# Side-chain swaps in a nanobody against an Actinomadura MmcQ/YjbR protein

The target was a putative DNA-binding protein of the MmcQ/YjbR family from Actinomadura.

Target sequence: MKPETVAQHCLSLPDGTEDFPFGPQPAVYKTGGKIFALLAEDADPPRVSLKLPPDEVEALKAQYPATVLPGYHLNKRHWVTVLLEGDLDDEEILTLIDASHETVIQAIPKTRRPPSAR

Starting nanobody, numbered sequentially rather than by an antibody scheme: QVQLQESGGGLVQPGGSLRLSCAASGDLSNLLTMGWYRQSPGKQRELVATIYSRSGTDHVYSVKGRFTISRENAKNAWYLQMNSLKPEDTGVYYCHARLYGSPDSWGQGTQVTVSS

The two are predicted to dock like this:
Amino acid sequence: MKPETVAQHCLSLPDGTEDFPFGPQPAVYKTGGKIFALLAEDADPPRVSLKLPPDEVEALKAQYPATVLPGYHLNKRHWVTVLLEGDLDDEEILTLIDASHETVIQAIPKTRRPPSAR
Amino acid sequence: QVQLQESGGGLVQPGGSLRLSCAASGDLSNLLTMGWYRQSPGKQRELVATIYSRSGTDHVYSVKGRFTISRENAKNAWYLQMNSLKPEDTGVYYCHARLYGSPDSWGQGTQVTVSS
């Protein structure tokens, strides 16, 4: 999957924003003030870090150990790093981005959620 | 709103098999995952198997190789086939769905007891 497709998809999700708090890379995608994706397009291969429920993190790493890695510089219980070039297809990666966005939204109290996620 | 109903639980001997069914009703157009959790006595609820779904493509993740999750799209149903059952598989099994933009849905649970 191309990194540009990841970026476009993250921005298409409700209240998705892009920021570069650590310099040119990684790009950081937030919803409701919370990070749901970090895109390292300058890595080889390019990769995206996503937040998921802990049991889903463990299941994904177990089934795709060459493509789904522990979260890099992130809480490894809740974060995975997905290689954009590996044994996950494009639709599966988009699904995981959606799942990460929903995971982050569900963790925000309803009164502080973006209106589009209420 | 999605409602989930489990069936197929019961008592089975060690080494036996059991097939759990989850019937779903309501609006499933925003379904992200469909899956099964279990809770053994004195333990926290744990994921057994899940399917991530997008655009008619299913991606299956199973924690245990003896268990197979499947979906029947035409009936809004998913199943857990449990083979080579052991006493440690005893517990309450819950059907579960994550939907984009909605709270998770849970079934009421079905008891599975593996005993000689």

All structures and binding effects described here came from computation, not from measurement.

## Step 1: p.Asn30Arg and p.Tyr100Arg

Placing arginines at nanobody positions 30, in CDR1, and 100, in CDR3, lowered predicted affinity. Neither the starting design nor this variant could be placed reliably on the target, so no contact explained the drop. The starting design remained the baseline.

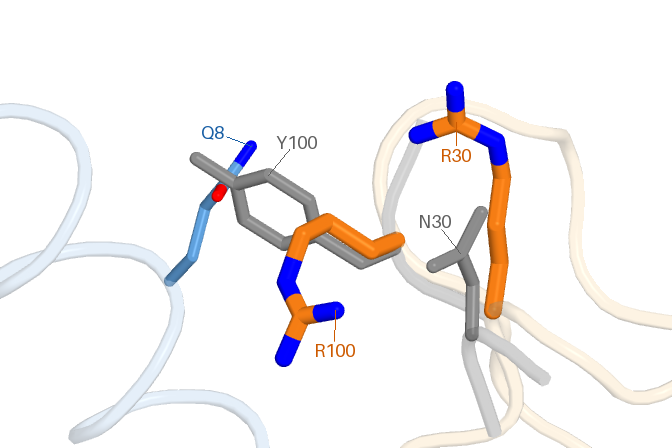
The p.Asn30Arg and p.Tyr100Arg swaps with target Gln8, the old binder overlaid on the new pose; old side chains are gray, new ones orange and target residues blue. Dashes in these pictures mark polar contacts in a single prediction; the text goes by what most predictions agree on, which may be fewer bonds.

## Step 2: p.Arg98Lys and p.Tyr100His

With lysine and histidine in CDR3, computed binding went down. The binding geometry was still uncertain, leaving the cause unknown, and both swaps were dropped.

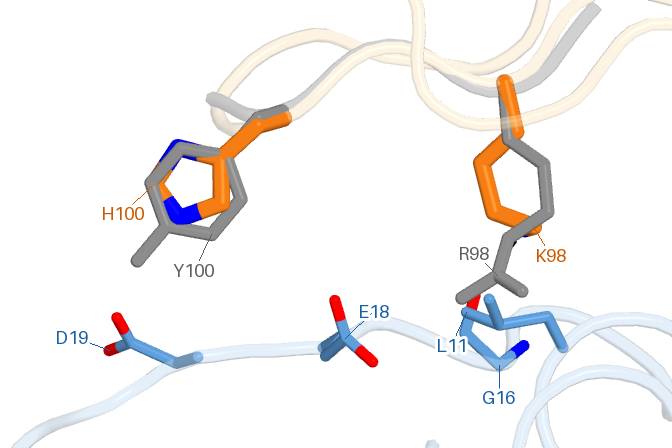
The p.Arg98Lys and p.Tyr100His swaps with target Leu11, Gly16, Glu18 and Asp19, the old binder overlaid on the new pose.

## Step 3: p.Leu99Tyr and p.Tyr100Asp

Tyrosine and aspartate at these neighboring CDR3 positions were predicted to be harmful together. Again there was no trustworthy complex to interpret, and the baseline stood.

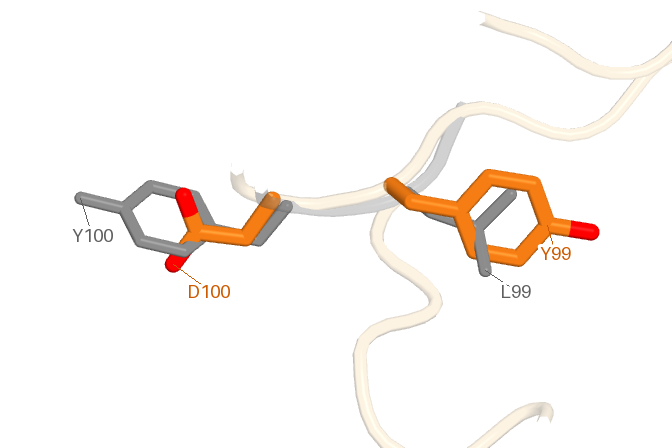
The p.Leu99Tyr and p.Tyr100Asp swaps, the old binder overlaid on the new pose, with no target residue near enough to draw.

## Step 4: p.Leu99Phe and p.Tyr100Phe

Phenylalanines at the same two positions made the modelled interaction far stronger. A well-defined pose emerged, with binder Phe100 resting against target Leu13, Pro14, Asp98 and His101, while binder Phe99 only grazed target Glu102.

Leucine and proline offer nonpolar surfaces that suit a phenyl ring. The contacts therefore suggested a larger role for Phe100, although the paired change could not establish that. Both swaps entered the baseline.

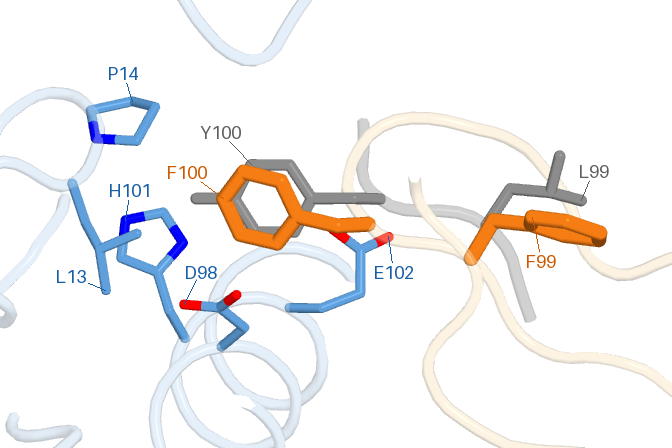
The p.Leu99Phe and p.Tyr100Phe swaps with target Leu13, Pro14, Asp98, His101 and Glu102.

## Step 5: p.Tyr52Arg and p.Phe100Ala

Predicted affinity was far lower with arginine at CDR2 position 52 and alanine at 100. In the baseline, binder Tyr52 hydrogen-bonded to target Glu56 and lay against target Leu60 and Leu96. The variant had no dependable pose and was discarded. Putting charge beside those leucines, removing the Phe100 ring, or both could have been responsible.

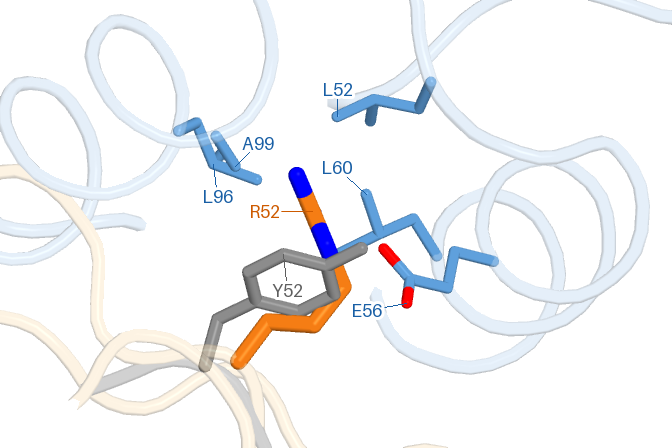
The p.Tyr52Arg swap, overlaid on the earlier pose, with target Leu52, Glu56, Leu60, Leu96 and Ala99.

## Step 6: p.Tyr52Asp and p.Arg98Pro

Aspartate at 52 and proline at 98 sent computed binding sharply down. Binder Arg98 had formed a salt bridge with target Glu56, hydrogen-bonded to target Thr103 and leaned on target Pro53.

Proline could not supply those polar interactions, and aspartate may have been repelled by target Glu56. Without a reliable pose for the variant, these remained inferences. Neither swap was kept.

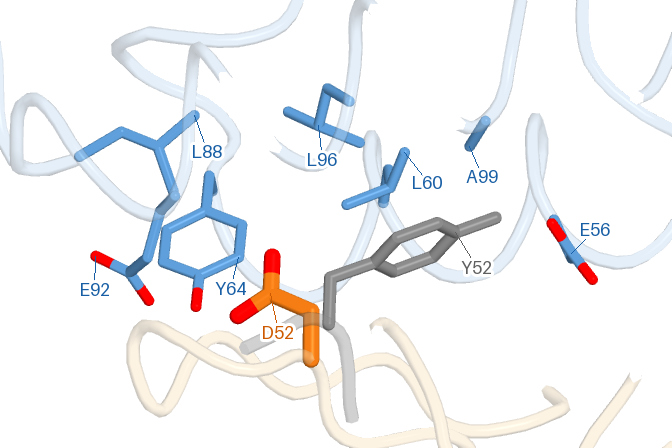
The p.Tyr52Asp swap, overlaid on the earlier pose, with target residues including Glu56, Leu60, Glu92 and Leu96.

## Step 7: p.Gly56Arg

With arginine replacing this CDR2 glycine, the nanobody was predicted to bind far more tightly. Glycine had made no consistent contact. Binder Arg56 formed salt bridges with target Asp89 and Glu92 and hydrogen-bonded to the backbone of target Asp87, while its own backbone bonded to Glu92.

Elsewhere, binder Arg54 switched its salt bridge from target Asp98 to Glu91, and binder Val60 and Val63 met target Gln63 and Ala59, respectively. This lone swap earned the credit, probably because a long, positive side chain complemented the acidic patch. It joined the baseline.

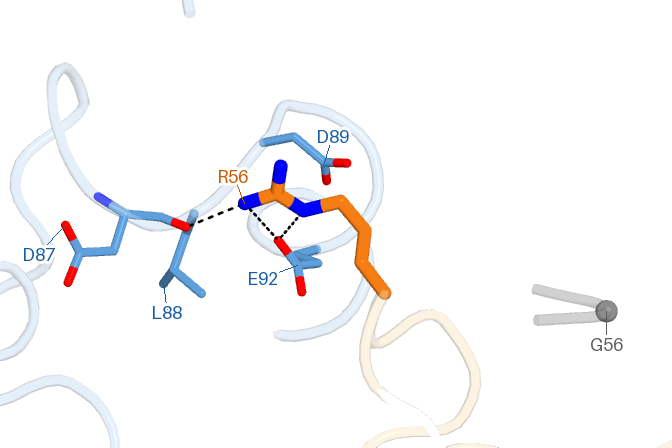
The p.Gly56Arg swap with target Asp87, Leu88, Asp89 and Glu92, the old binder overlaid on the new pose.

## Step 8: p.Arg56Asn and p.Phe100Tyr

The modelled interaction became much weaker with asparagine at 56 and tyrosine at 100. The binder's shorter, neutral Asn56 lost hold of the acidic patch. Its Tyr100 hydrogen-bonded to target His101 but no longer lay against target Leu13 and Pro14.

New contacts, including a hydrogen bond from binder Arg54 to target Thr95, apparently could not repay those losses. The baseline was retained.

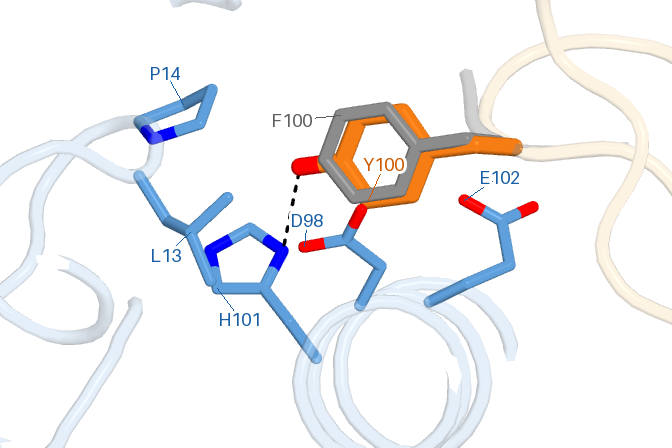
The p.Phe100Tyr swap with target Leu13, Pro14, Asp98, His101 and Glu102.

## Step 9: p.Arg56Gly and p.Phe100Arg

Restoring glycine at 56 while putting arginine at 100 was predicted to be very harmful. Binder Gly56 made no lasting contact, binder Arg100 traded the ring's packing for a salt bridge with target Asp98, and the pose shifted.

Net charge was unchanged, which suggested that the placement of charged and nonpolar groups mattered beyond overall charge. The pair was rejected.

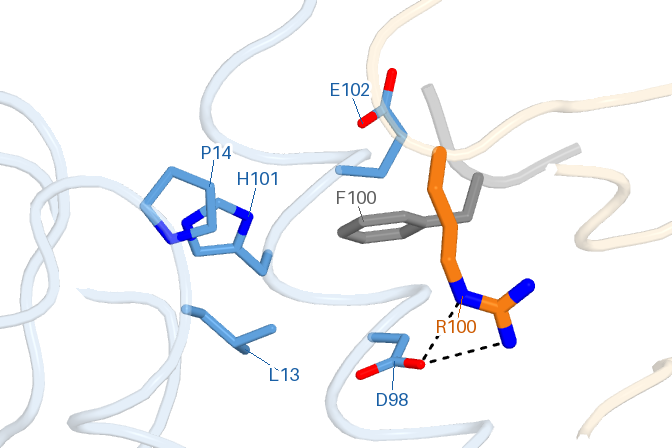
The p.Phe100Arg swap with target Leu13, Pro14, Asp98, His101 and Glu102.

## Step 10: p.Arg54Ser and p.Arg98Lys

Serine at CDR2 position 54 and lysine at 98 left predicted affinity far lower. The variant could not be positioned with confidence. Serine could not replace binder Arg54's salt bridge to target Glu91, and lysine kept Arg98's charge without its broad hydrogen-bonding group. Either loss might have mattered, and the baseline kept both arginines.

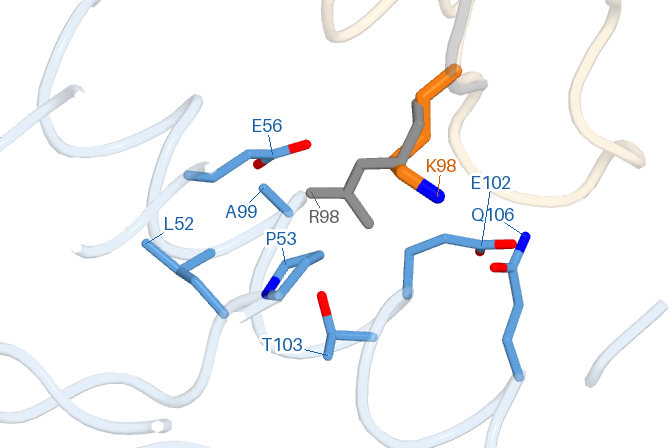
The p.Arg98Lys swap, overlaid on the earlier pose, with target residues including Pro53, Glu56, Ala99 and Thr103.

## Step 11: p.Thr33Asn and p.Tyr52Leu

Computed binding went up with asparagine at CDR1 position 33 and leucine at 52. Binder Thr33 had only brushed target Glu56, whereas Asn33 hydrogen-bonded to it. Binder Leu52 gave up tyrosine's bond to that glutamate and sat against target Glu92 and Leu96.

In the binder framework, Tyr37 gained a hydrogen bond to target Asp55 and Leu47 met target Glu56, though binder Arg56 lost its salt bridge to target Asp89. The pair may have divided tyrosine's polar and nonpolar jobs between them. Both were carried forward, their separate contributions unknown.

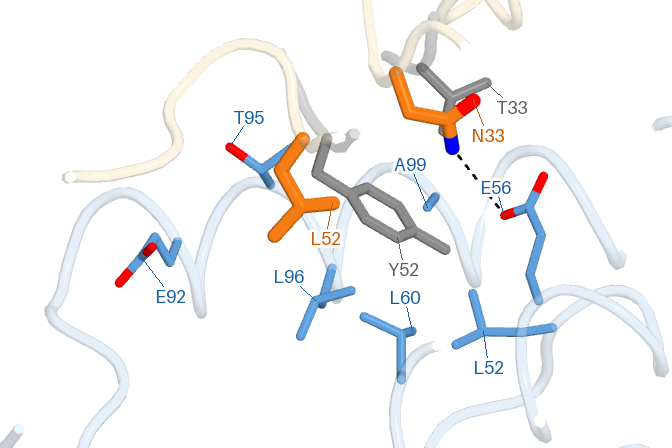
The p.Thr33Asn and p.Tyr52Leu swaps with target residues including Glu56, Leu60, Glu92 and Leu96.

## Step 12: p.Leu32Ile and p.Arg98Ser

Given isoleucine at CDR1 position 32 and serine at 98, the nanobody was predicted to bind far more weakly. Binder Ile32 kept leucine's contacts with target Ala99 and Glu102 but lost Asp98.

Serine retained none of binder Arg98's network, which by then included a hydrogen bond to the backbone of target Ala99. Binder Tyr37 also let go of target Asp55. Losing arginine was plausibly the greater cost, but was not tested alone. The baseline held.

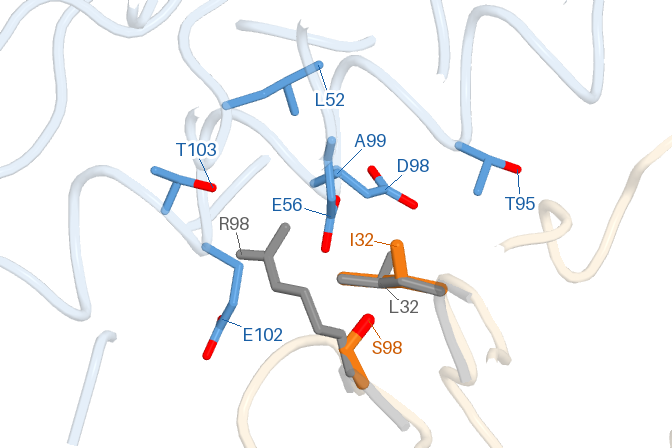
The p.Leu32Ile and p.Arg98Ser swaps with target residues including Glu56, Asp98, Ala99, Glu102 and Thr103.

## Step 13: p.Ser102Ile

Isoleucine at this CDR3 position was predicted to be harmless, leaving computed binding about the same. Both side chains merely skimmed target Glu102 and Gln106, so the added nonpolar bulk probably found little to bury. Binder Leu47 lost its contact with target Glu56 at no evident cost. Serine stayed in the baseline.

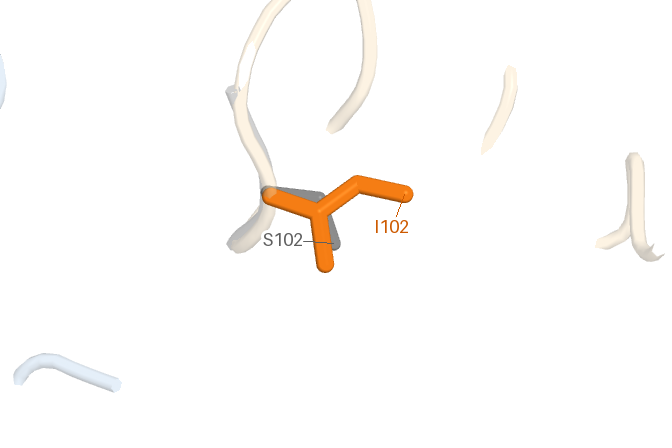
The p.Ser102Ile swap, with no target residue near enough to draw.

## Step 14: p.Leu32Met and p.Phe100Gly

Methionine at 32 and glycine at 100 weakened the modelled interaction. Binder Met32 touched the same target residues as leucine, but Gly100 lost the ring's packing and only skirted target Glu102. The missing ring was the likelier cause, though methionine could not be cleared. Neither swap was adopted.

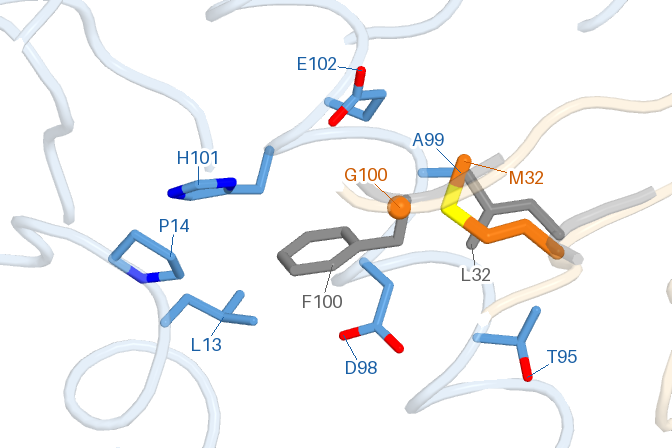
The p.Leu32Met and p.Phe100Gly swaps with target residues including Leu13, Pro14, Asp98, Ala99 and Glu102.

## Step 15: p.Leu52Tyr and p.Arg98Asn

Computed binding fell steeply when tyrosine returned to 52 and asparagine took position 98. No reliable pose remained. Earlier baselines had docked with binder Tyr52, so suspicion fell on losing Arg98's reach and charge, although tyrosine might also have fitted poorly with binder Asn33. The baseline was unchanged.

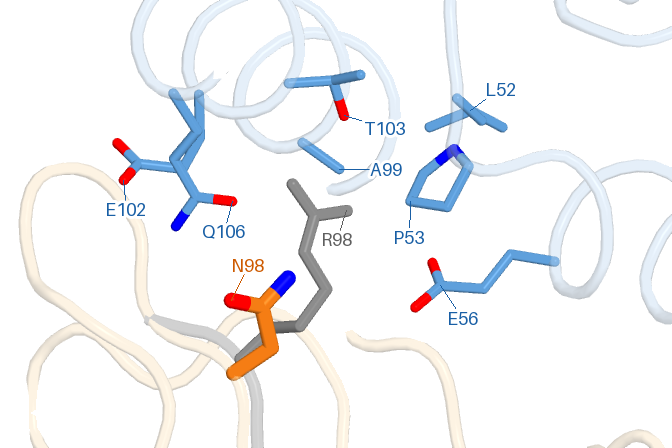
The p.Arg98Asn swap, overlaid on the earlier pose, with target residues including Pro53, Glu56, Ala99 and Thr103.

## Step 16: p.Leu32Ile and p.Phe100Trp

Pairing isoleucine at 32 with tryptophan at 100 gave lower predicted affinity. Binder Ile32 again lost target Asp98. Binder Trp100 still covered target Leu13, Pro14 and Asp98, reached Glu102, and hydrogen-bonded to His101 instead of packing against it. These contacts did not clearly explain the decline, and the pair was set aside.

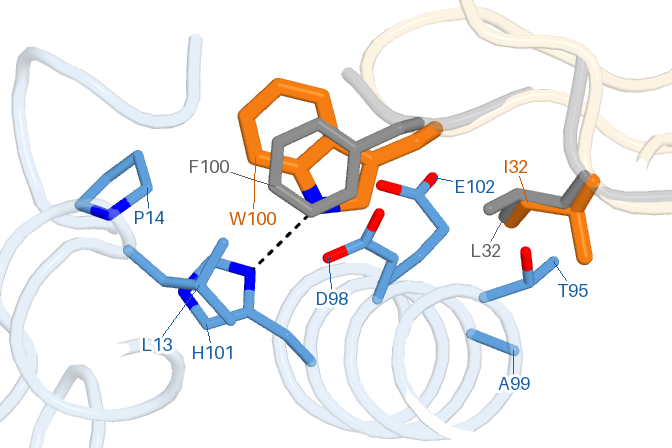
The p.Leu32Ile and p.Phe100Trp swaps with target residues including Leu13, Pro14, Asp98, His101 and Glu102.

## Step 17: p.Arg98Lys and p.Phe100Met

Lysine at 98 with methionine at 100 made the modelled interaction far weaker. Binder Lys98 kept only the salt bridge to target Glu56, and Met100 touched only target Asp98. Binder Tyr37 lost target Asp55, and binder Arg54 stopped packing against target Glu91. Preserving charge and nonpolar character seemed insufficient without the original shapes. Both swaps were dropped.

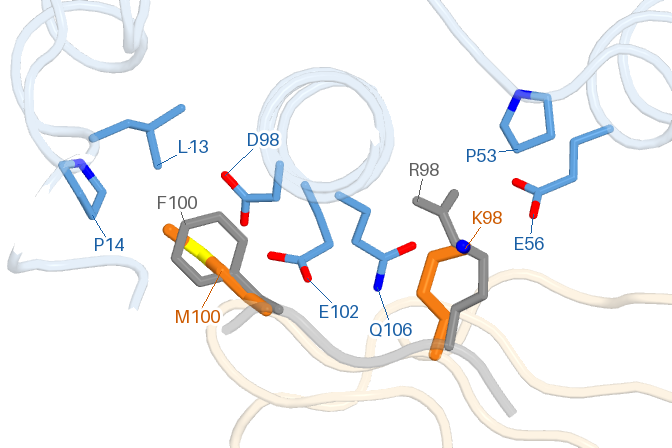
The p.Arg98Lys and p.Phe100Met swaps with target residues including Leu13, Pro14, Pro53, Glu56 and Asp98.

## The resulting design

The best design was the baseline from step 11, carrying p.Thr33Asn, p.Tyr52Leu, p.Gly56Arg, p.Leu99Phe and p.Tyr100Phe. It had a confidently modelled interface and was predicted to bind far more tightly than the start.

Final sequence: QVQLQESGGGLVQPGGSLRLSCAASGDLSNLLNMGWYRQSPGKQRELVATILSRSRTDHVYSVKGRFTISRENAKNAWYLQMNSLKPEDTGVYYCHARFFGSPDSWGQGTQVTVSS

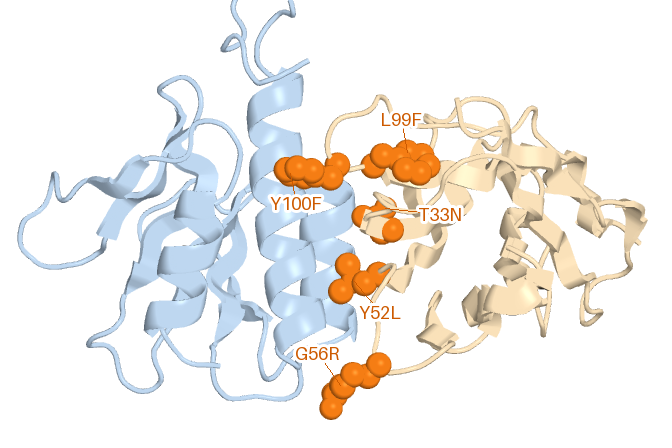
The whole final complex, with the target pale blue, the binder pale orange and side chains that differ from the start as orange spheres.

## What this target wanted from a binder

The predictions favored arginines placed against the target's acidic surface. Binder Arg56, beside target Asp87, Asp89 and Glu92, had the clearest support because it was introduced alone. Binder Arg98 linked target Pro53, Glu56, Ala99 and Thr103, and every pair of swaps that replaced it lowered predicted affinity, even with lysine.

At binder position 100, the predictions favored phenylalanine against target Leu13, Pro14, Asp98 and His101. Smaller, charged, flexible and other aromatic residues all fared worse, though always alongside another swap. They also favored binder Asn33 with Leu52, pairing a hydrogen-bond donor for target Glu56 with a nonpolar partner for target Leu96. Binder Leu32, Tyr37 and Arg54 supplied supporting contacts.

The models argued against shortening the interface arginines, exchanging the phenyl ring's packing for a polar contact and, less certainly, putting charge at binder position 52. Extra nonpolar bulk at the rim, at binder position 102, brought no predicted gain.